# Designing a minibinder against a bacterial Hpt domain

The target, a bacterial Hpt domain protein: MESLEGQEAGNVARPARLEELEAQFDRDMAKELVSAYLEDTADVMEKMQESIFNRDGKSLKSHAHMLKGASRIVVAQELEGLCKEMEEYSLGANWLKAEALFEKLNRAFQELVEYLRQYLK

The starting binder, 82 residues long: MSEEEERKRKTRKALRLAERLKEKVEREGLSDEMVEELIEIIEILKELENSDSPTDQEILDDLKYRFYAILEEYVDIREASQ

The predicted pose of the binder on its target:
């Protein structure tokens, strides 16, 4: 199994590269964007799970697309990639893969949320 | 907090962010089209601050989608100029 980049200083333990966010938008705006991320995505896992349960591809696509874009803004590359995969599964009606992916996506999301909350403390 | 109070608080936050992004795009001279879309988003957000319509949450959700699309475009332009 390939080793994670987390053994490099700061890379694997960082669900988002917030220094890049601050470089693009300055520190004050970066803090506001992170705060907005947390609020805008607060119920997205529940909504994705409902979409998968109901086999609702349009809703799943919409939720995955929104989370992908928001995650790109806060430079959360792992979650952004998982959202892209979920969006693809919603388009192809690949429900077994979407269910399996959801568990990984939810874990990455919860790790990101905790990291972002610490950043705002 | 009620759903309406939460929506209005989110609307005010979104308004501040949209205004700041508009100022950045103007100052950096990036795109007249981005500025015009941000102006439209800002005008609608201002209307939402004073609205109690049952459709206001859907409107806010659509504006947030549009705002994130503009943020991604901003990031694209900045990365291309490096």
């Amino acid at each position: 199994m390939e080793s994670l980049e987390g053994q490099e200083a700061g890379n694997v333990a960082r669900p988002a590269r917030l220094e890049e966010l601050e470089a693009q938008f300055d520190r004050d705006m970066a803090k506001e964007l992170v705060s907005a991320y947390l609020e805008d995505t607060a119920d997205v896992m529940e909504k994705m799970q409902e979409s998968i349960f109901n086999r609702d591809g349009k809703s799943l696509k919409s939720h995955a697309h929104m989370l992908k874009g928001a995650s790109r803004i806060v430079v959360a590359q792992e979650l952004e990639g998982l959202c892209k995969e979920m969006e693809e599964y919603s388009l192809g009606a690949n429900w077994l893969k979407a269910e399996a992916l959801f568990e990984k996506l939810n874990r990455a999301f919860q790790e990101l949320v905790e990291y972002l909350r610490q950043y705002l403390k | 907090m009620s759903e309406e109070e939460e929506r209005k608080r989110k609307t005010r936050k979104a308004l501040r962010l949209a205004e700041r992004l508009k100022e950045k795009v103007e100052r950096e001279g990036l795109s007249d089209e981005m500025v015009e879309e941000l102006i439209e988003i800002i005008e609608i957000l201002k209307e939402l601050e004073n609205s109690d319509s049952p459709t206001d949450q859907e409107i806010l959700d659509d504006l947030k989608y549009r705002f994130y699309a503009i943020l991604e475009e901003y990031v694209d332009i900045r990365e291309a100029s490096q």

The target's site is mostly helical. It has a hydrophobic stretch (F25, M29, L33, A70, I73), several acids (D26, E32, E39, D40) and a basic residue, R72. The binder meets it with helix 1 and helix 3.

Each mutant is compared with the working design, the best so far. All structures and binding outcomes are computed, with no experiment behind them.

## E72→R and Y74→N

In binder helix 3, E72 forms a salt bridge with target R72, and Y74 rests on target F25. With both edits, the binder is predicted to bind far less readily.

The new arginine lies against target R72 and I73, and N74 still meets target F25. Turning an ion pair into like charges probably hurts, though losing the aromatic ring may too.

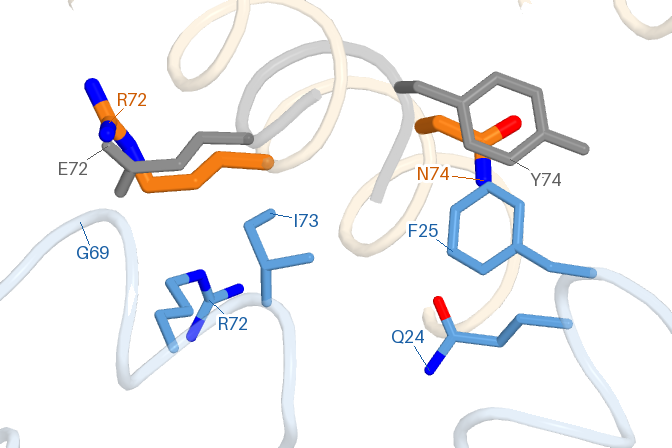
E72→R and Y74→N near target F25, R72 and I73, with old side chains gray, new ones orange and target residues blue. In every panel, a dashed line is a polar contact in that particular model; the text goes by what most predictions agree on, which may be fewer bonds.

## R20→Y and Y65→L

R20, in binder helix 1, pairs with target D26 and E32, while Y65, in helix 3, grazes target H65. The modelled mutant binds about as tightly and is not kept.

Y20 lies against target F25, D26 and M29, hydrogen-bonding to D26 and the F25 backbone. These contacts may offset the lost salt bridges.

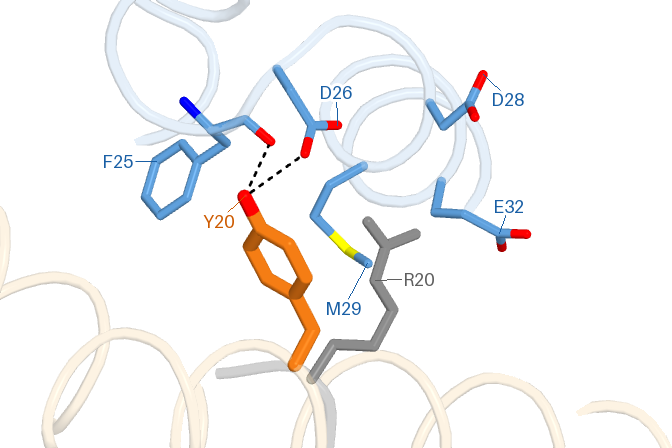
R20→Y beside target F25, D26, M29 and E32.

## K24→G and E72→Q

Binder K24, in helix 1, touches target F25, and binder E72 pairs with target R72. Given these edits, predicted binding drops sharply.

G24 makes no lasting contact, and Q72 touches target R72 without a salt bridge. The missing charge is again a suspect, but glycine also removes packing and may destabilize the helix.

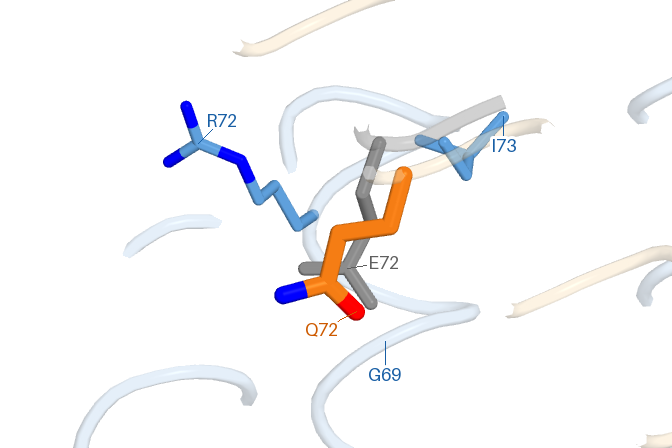
E72→Q beside target G69, R72 and I73.

## R9→Q and L71→V

R9, in binder helix 1, pairs with target E39; L71, in helix 3, sits against target F25, L33 and I73. If tested, this mutant is expected to fall far behind the working design.

Q9 loses the salt bridge, and V71 reaches only target I73. Valine may be too small for this hydrophobic patch, although the two edits cannot be separated.

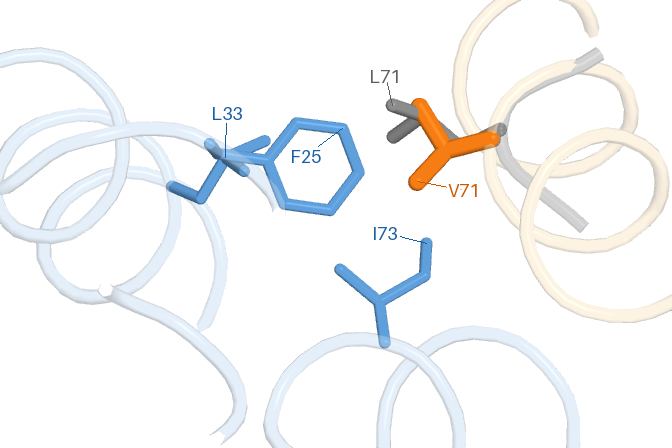
L71→V with target F25, L33 and I73.

## R20→N and V75→E

Binder R20 bridges to target D26 and E32, and V75, in helix 3, contacts target Q24 and F25. The edited binder is predicted to engage the target much less readily.

N20 retains only target M29, while E75 hydrogen-bonds to target Q24. Plausible costs are salt bridges lost without replacement and a charge placed near a hydrophobic surface.

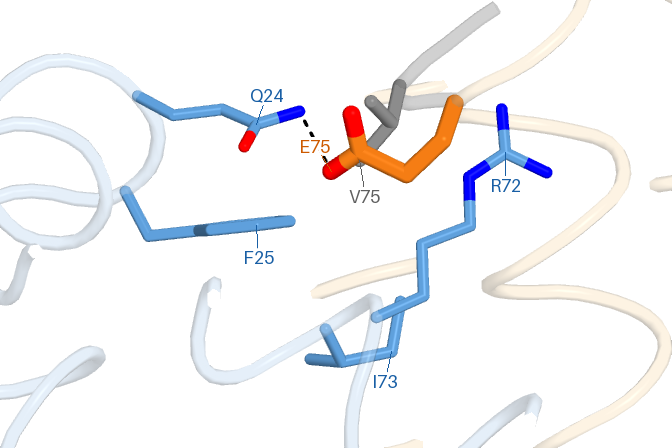
V75→E among target Q24, F25, R72 and I73.

## R9→T and L21→N

In binder helix 1, R9 pairs with target E39 and L21 leans on target M29. With these edits, the modelled binder holds far less tightly.

T9 makes no stable contact, N21 still meets target M29, and binder K64 loses its salt bridge to target D40. A polar amide probably suits methionine poorly, and the lost ion pairs may add to the cost.

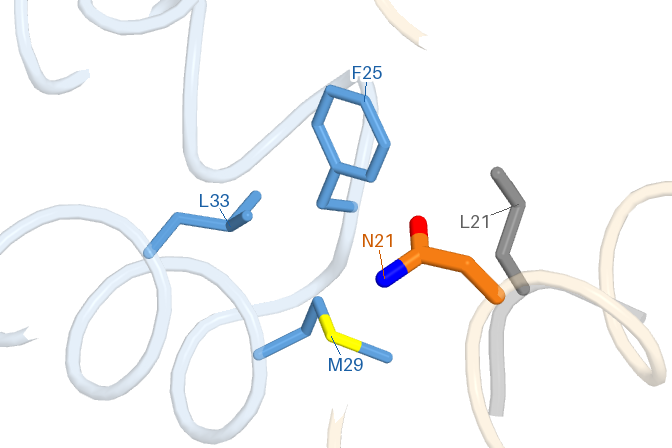
L21→N near target F25, M29 and L33.

## K10→R and Y68→W

K10, in binder helix 1, only brushes target E39. Y68, in helix 3, hydrogen-bonds to target D40 and touches target A70. Predicted binding rises, and this mutant becomes the working design.

W68 keeps the hydrogen bond and spreads over target A36, Y37, D40, M66, A70 and I73, while R10 stays peripheral. The larger indole, which combines a broad face with a hydrogen-bond donor, is the likelier cause, though it is not tested alone.

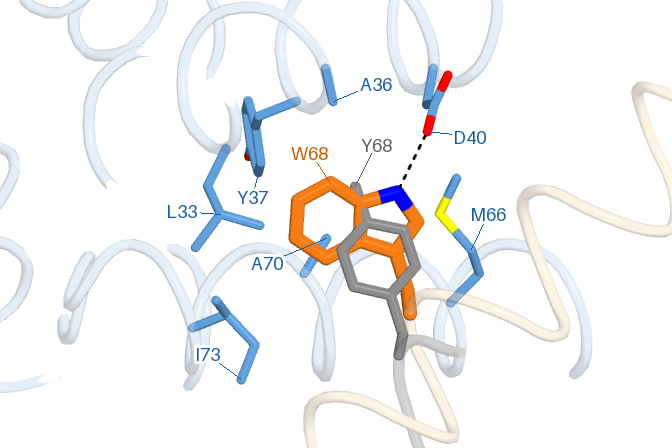
Y68→W among target A36, Y37, D40, M66, A70 and I73.

## R9→K and K13→W

In binder helix 1, R9 and K13 both pair with target E39, and K13 hydrogen-bonds to target S35. This mutant is expected to come out behind the working design.

K9 loses contact, and W13 lies on target S35, A36 and E39. Giving up both salt bridges at once may explain the decline, as may the tryptophan's bulk.

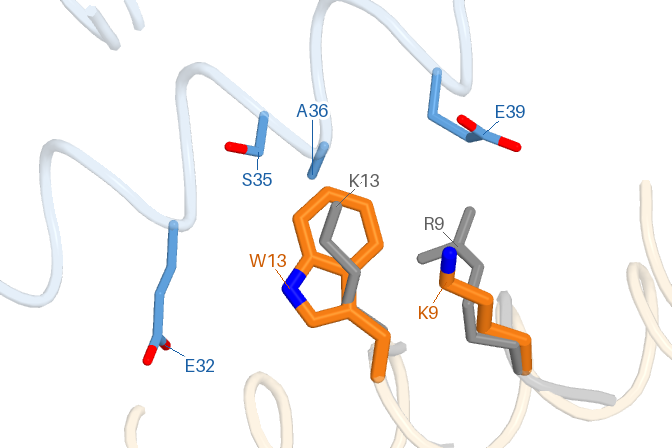
R9→K and K13→W near target S35, A36 and E39.

## R10→G and L21→V

Binder R10 skims target E39, and binder L21 contacts target M29. The mutant is predicted to bind much as before, so neither edit is kept.

G10 and V21 hardly reach the target, but binder K24 now meets target M29, perhaps compensating. Binder R9 and R20 lose their bridges to target E39 and D26, respectively, at no evident cost.

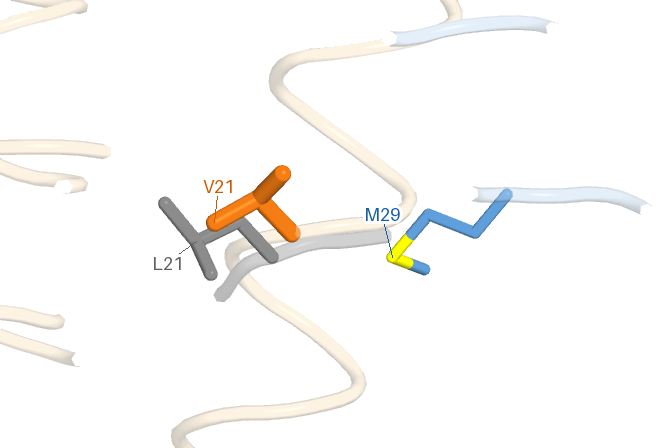
L21→V beside target M29.

## K13→A and R20→K

Binder K13 engages target S35 and E39; binder R20 pairs with target D26 and E32. In the model the mutant binds about as tightly, and the working design stands.

A13 loses contact, while K20 keeps target M29 and the bridge to target E32. Lysine seems an adequate substitute here, and the contacts of K13 appear dispensable.

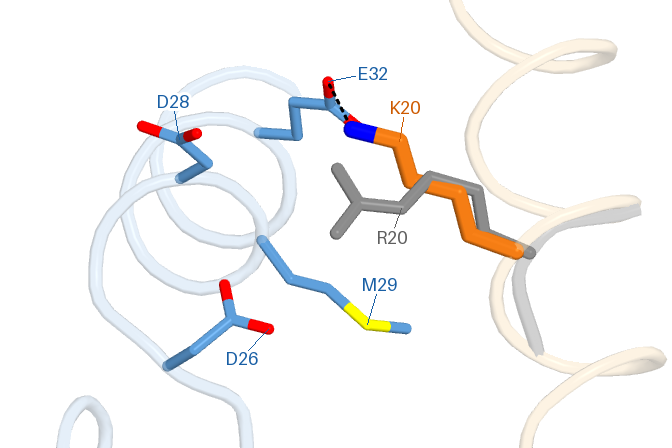
R20→K with target D26, M29 and E32.

## R10→K and L71→I

Binder R10 grazes target E39, and binder L71 spans target F25, L33 and I73. Computed binding stays level, and the edits are not carried forward.

K10 remains marginal. I71 touches only target I73, as valine did, so contacts alone do not explain the different outcomes. Isoleucine's extra carbon, the presence of W68 or the retained R9 may matter.

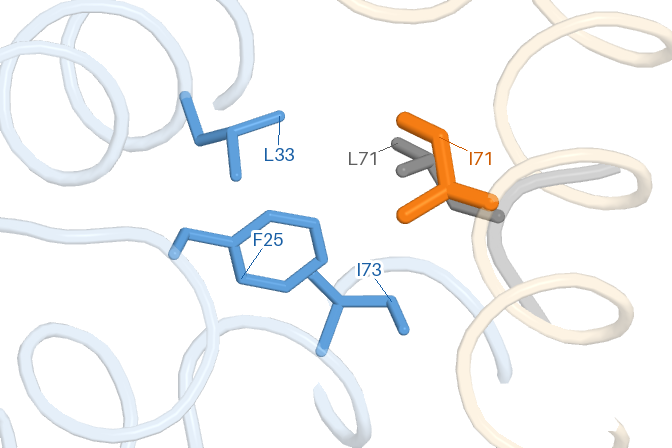
L71→I with target F25, L33 and I73.

## D61→E and R78→A

In binder helix 3, D61 and R78 make only glancing contact with target K47 and Q24, respectively. The mutant is expected to come out level with the working design and is set aside.

E61 gains a salt bridge to target K47 but approaches target D43, so attraction and repulsion may cancel. A78 remains at the fringe.

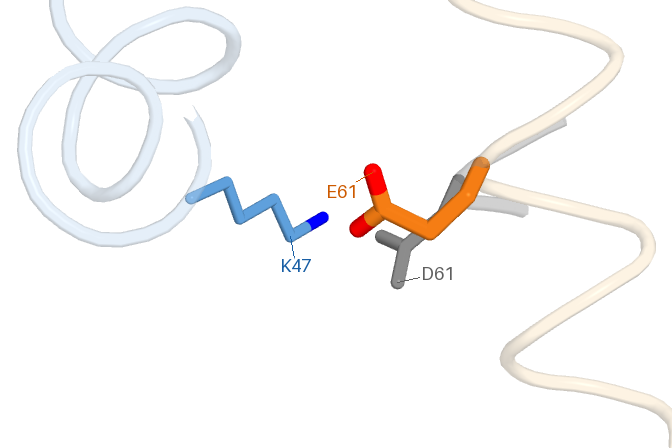
D61→E beside target K47.

## S53→D and Y65→L

S53, in a binder loop, has no lasting target contact. Binder Y65 now hydrogen-bonds to target H63 and rests on target M66. The edited binder is predicted to bind more readily and becomes the working design.

D53 stays off the interface, and L65 keeps only target M66. Binder K24 gains a hydrogen bond to the backbone of target Q24, and binder E72 reaches target I73. These changes do not clearly explain the gain, and Y65→L brought none alongside R20→Y.

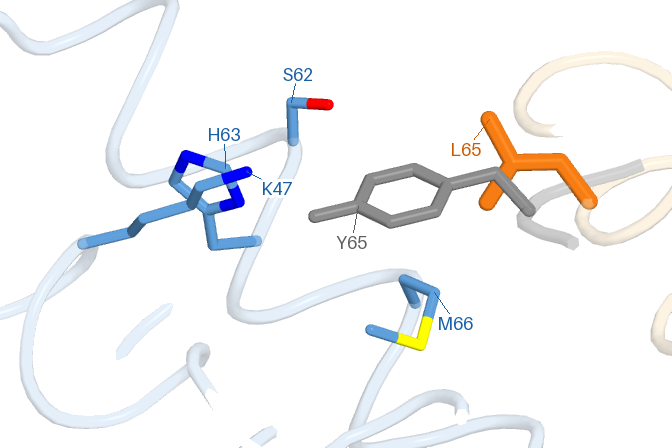
Y65→L near target H63 and M66.

## T11→A and E37→N

Neither T11, in binder helix 1, nor E37, in helix 2, has a stable partner on the target. The modelled mutant binds about as tightly and is not adopted.

The new side chains also stay clear of the target, which probably explains the indifference.

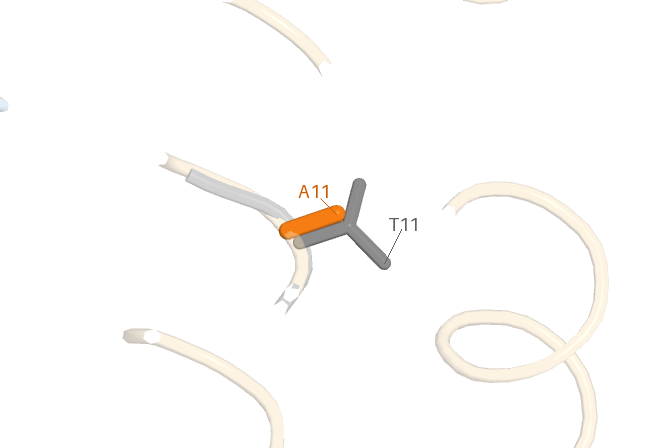
T11→A, with no target residue close enough to draw.

## E6→R and R78→K

E6, in binder helix 1, has no regular target contact, and binder R78 brushes target Q24. Predicted binding holds steady, leaving the working design unchanged.

R6 finds no partner, while K78 settles against target Q24, apparently too minor a contact to matter.

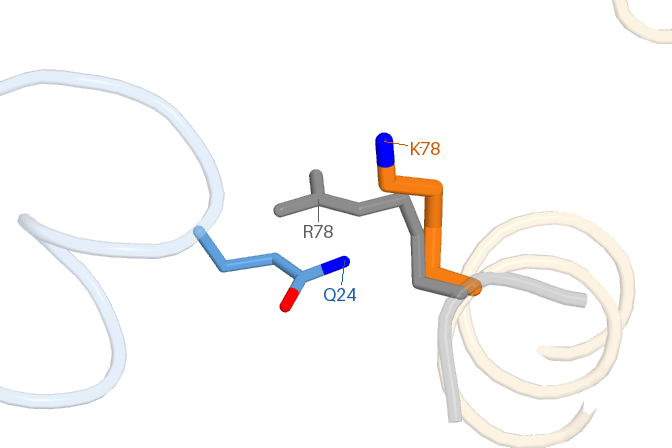
R78→K beside target Q24.

## K13→D and Y74→F

Binder K13 engages target S35 and E39, and binder Y74 lies on target F25. This mutant is expected to tie with the working design, which stays in place.

D13 puts a like charge near target E39, again suggesting a tolerant position. F74 preserves the contact with target F25, so the hydroxyl seems unnecessary.

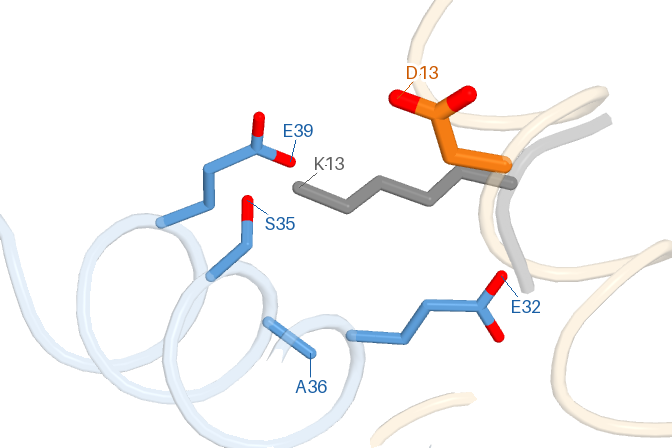
K13→D near target S35 and E39.

## L17→M and W68→F

L17, in binder helix 1, contacts target M29, E32 and L33. Binder W68 covers target A36, Y37, A70 and I73 and hydrogen-bonds to target D40. The mutant is predicted to bind less readily and is dropped.

M17 keeps the same partners. F68 touches target G69, A70 and I73 but loses A36, Y37 and the hydrogen bond, making the smaller ring the likelier cause.

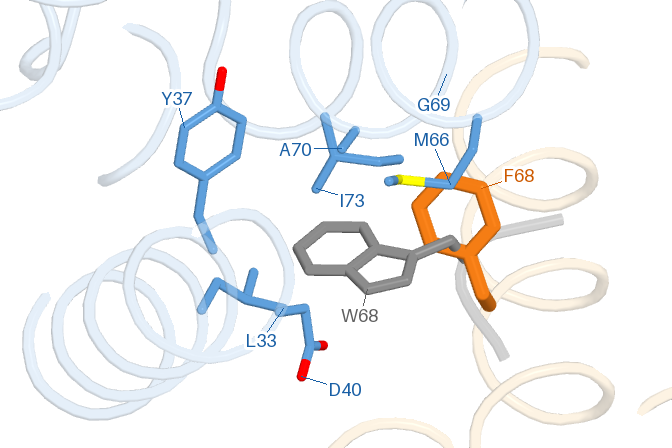
W68→F among target Y37, D40, G69, A70 and I73.

## The best design and what the target wants

The best design by prediction carries K10→R, S53→D, Y65→L and Y68→W.

Its sequence: MSEEEERKRRTRKALRLAERLKEKVEREGLSDEMVEELIEIIEILKELENSDDPTDQEILDDLKLRFWAILEEYVDIREASQ

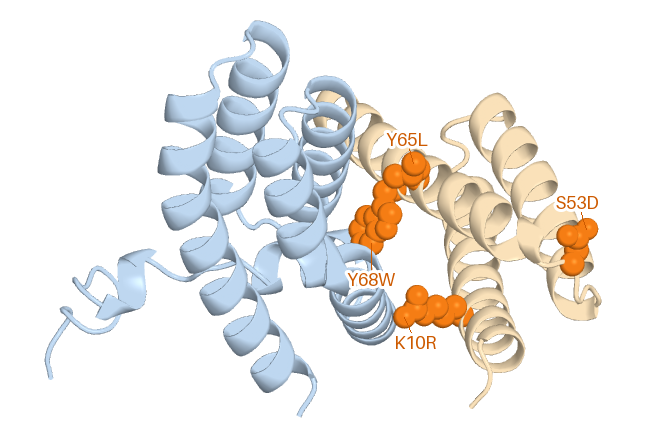
The final complex, with the target pale blue, the binder pale orange and side chains that differ from the start as orange spheres.

Because the edits come in pairs, lessons about single positions are inferences. On binder helix 3, the predictions favor tryptophan at 68, covering the surface around target Y37 and A70 while hydrogen-bonding to target D40. They also favor glutamate at 72 opposite target R72, leucine or isoleucine at 71, and an aromatic ring at 74 against target F25. Leucine at 65 is favored together with aspartate at 53, for unclear reasons.

On binder helix 1, they favor hydrophobic residues at 17 and 21 near target M29, and arginine, lysine or tyrosine at 20. Positions 10 and 13 are permissive. R9 is safer kept: every mutant replacing it fares worse, although its salt bridge can lapse harmlessly.

The disfavored mutants suggest avoiding loss of the acid at binder position 72, smaller side chains at 68 or 71, glycine at 24, asparagine at 20, 21 or 74, and glutamate at 75.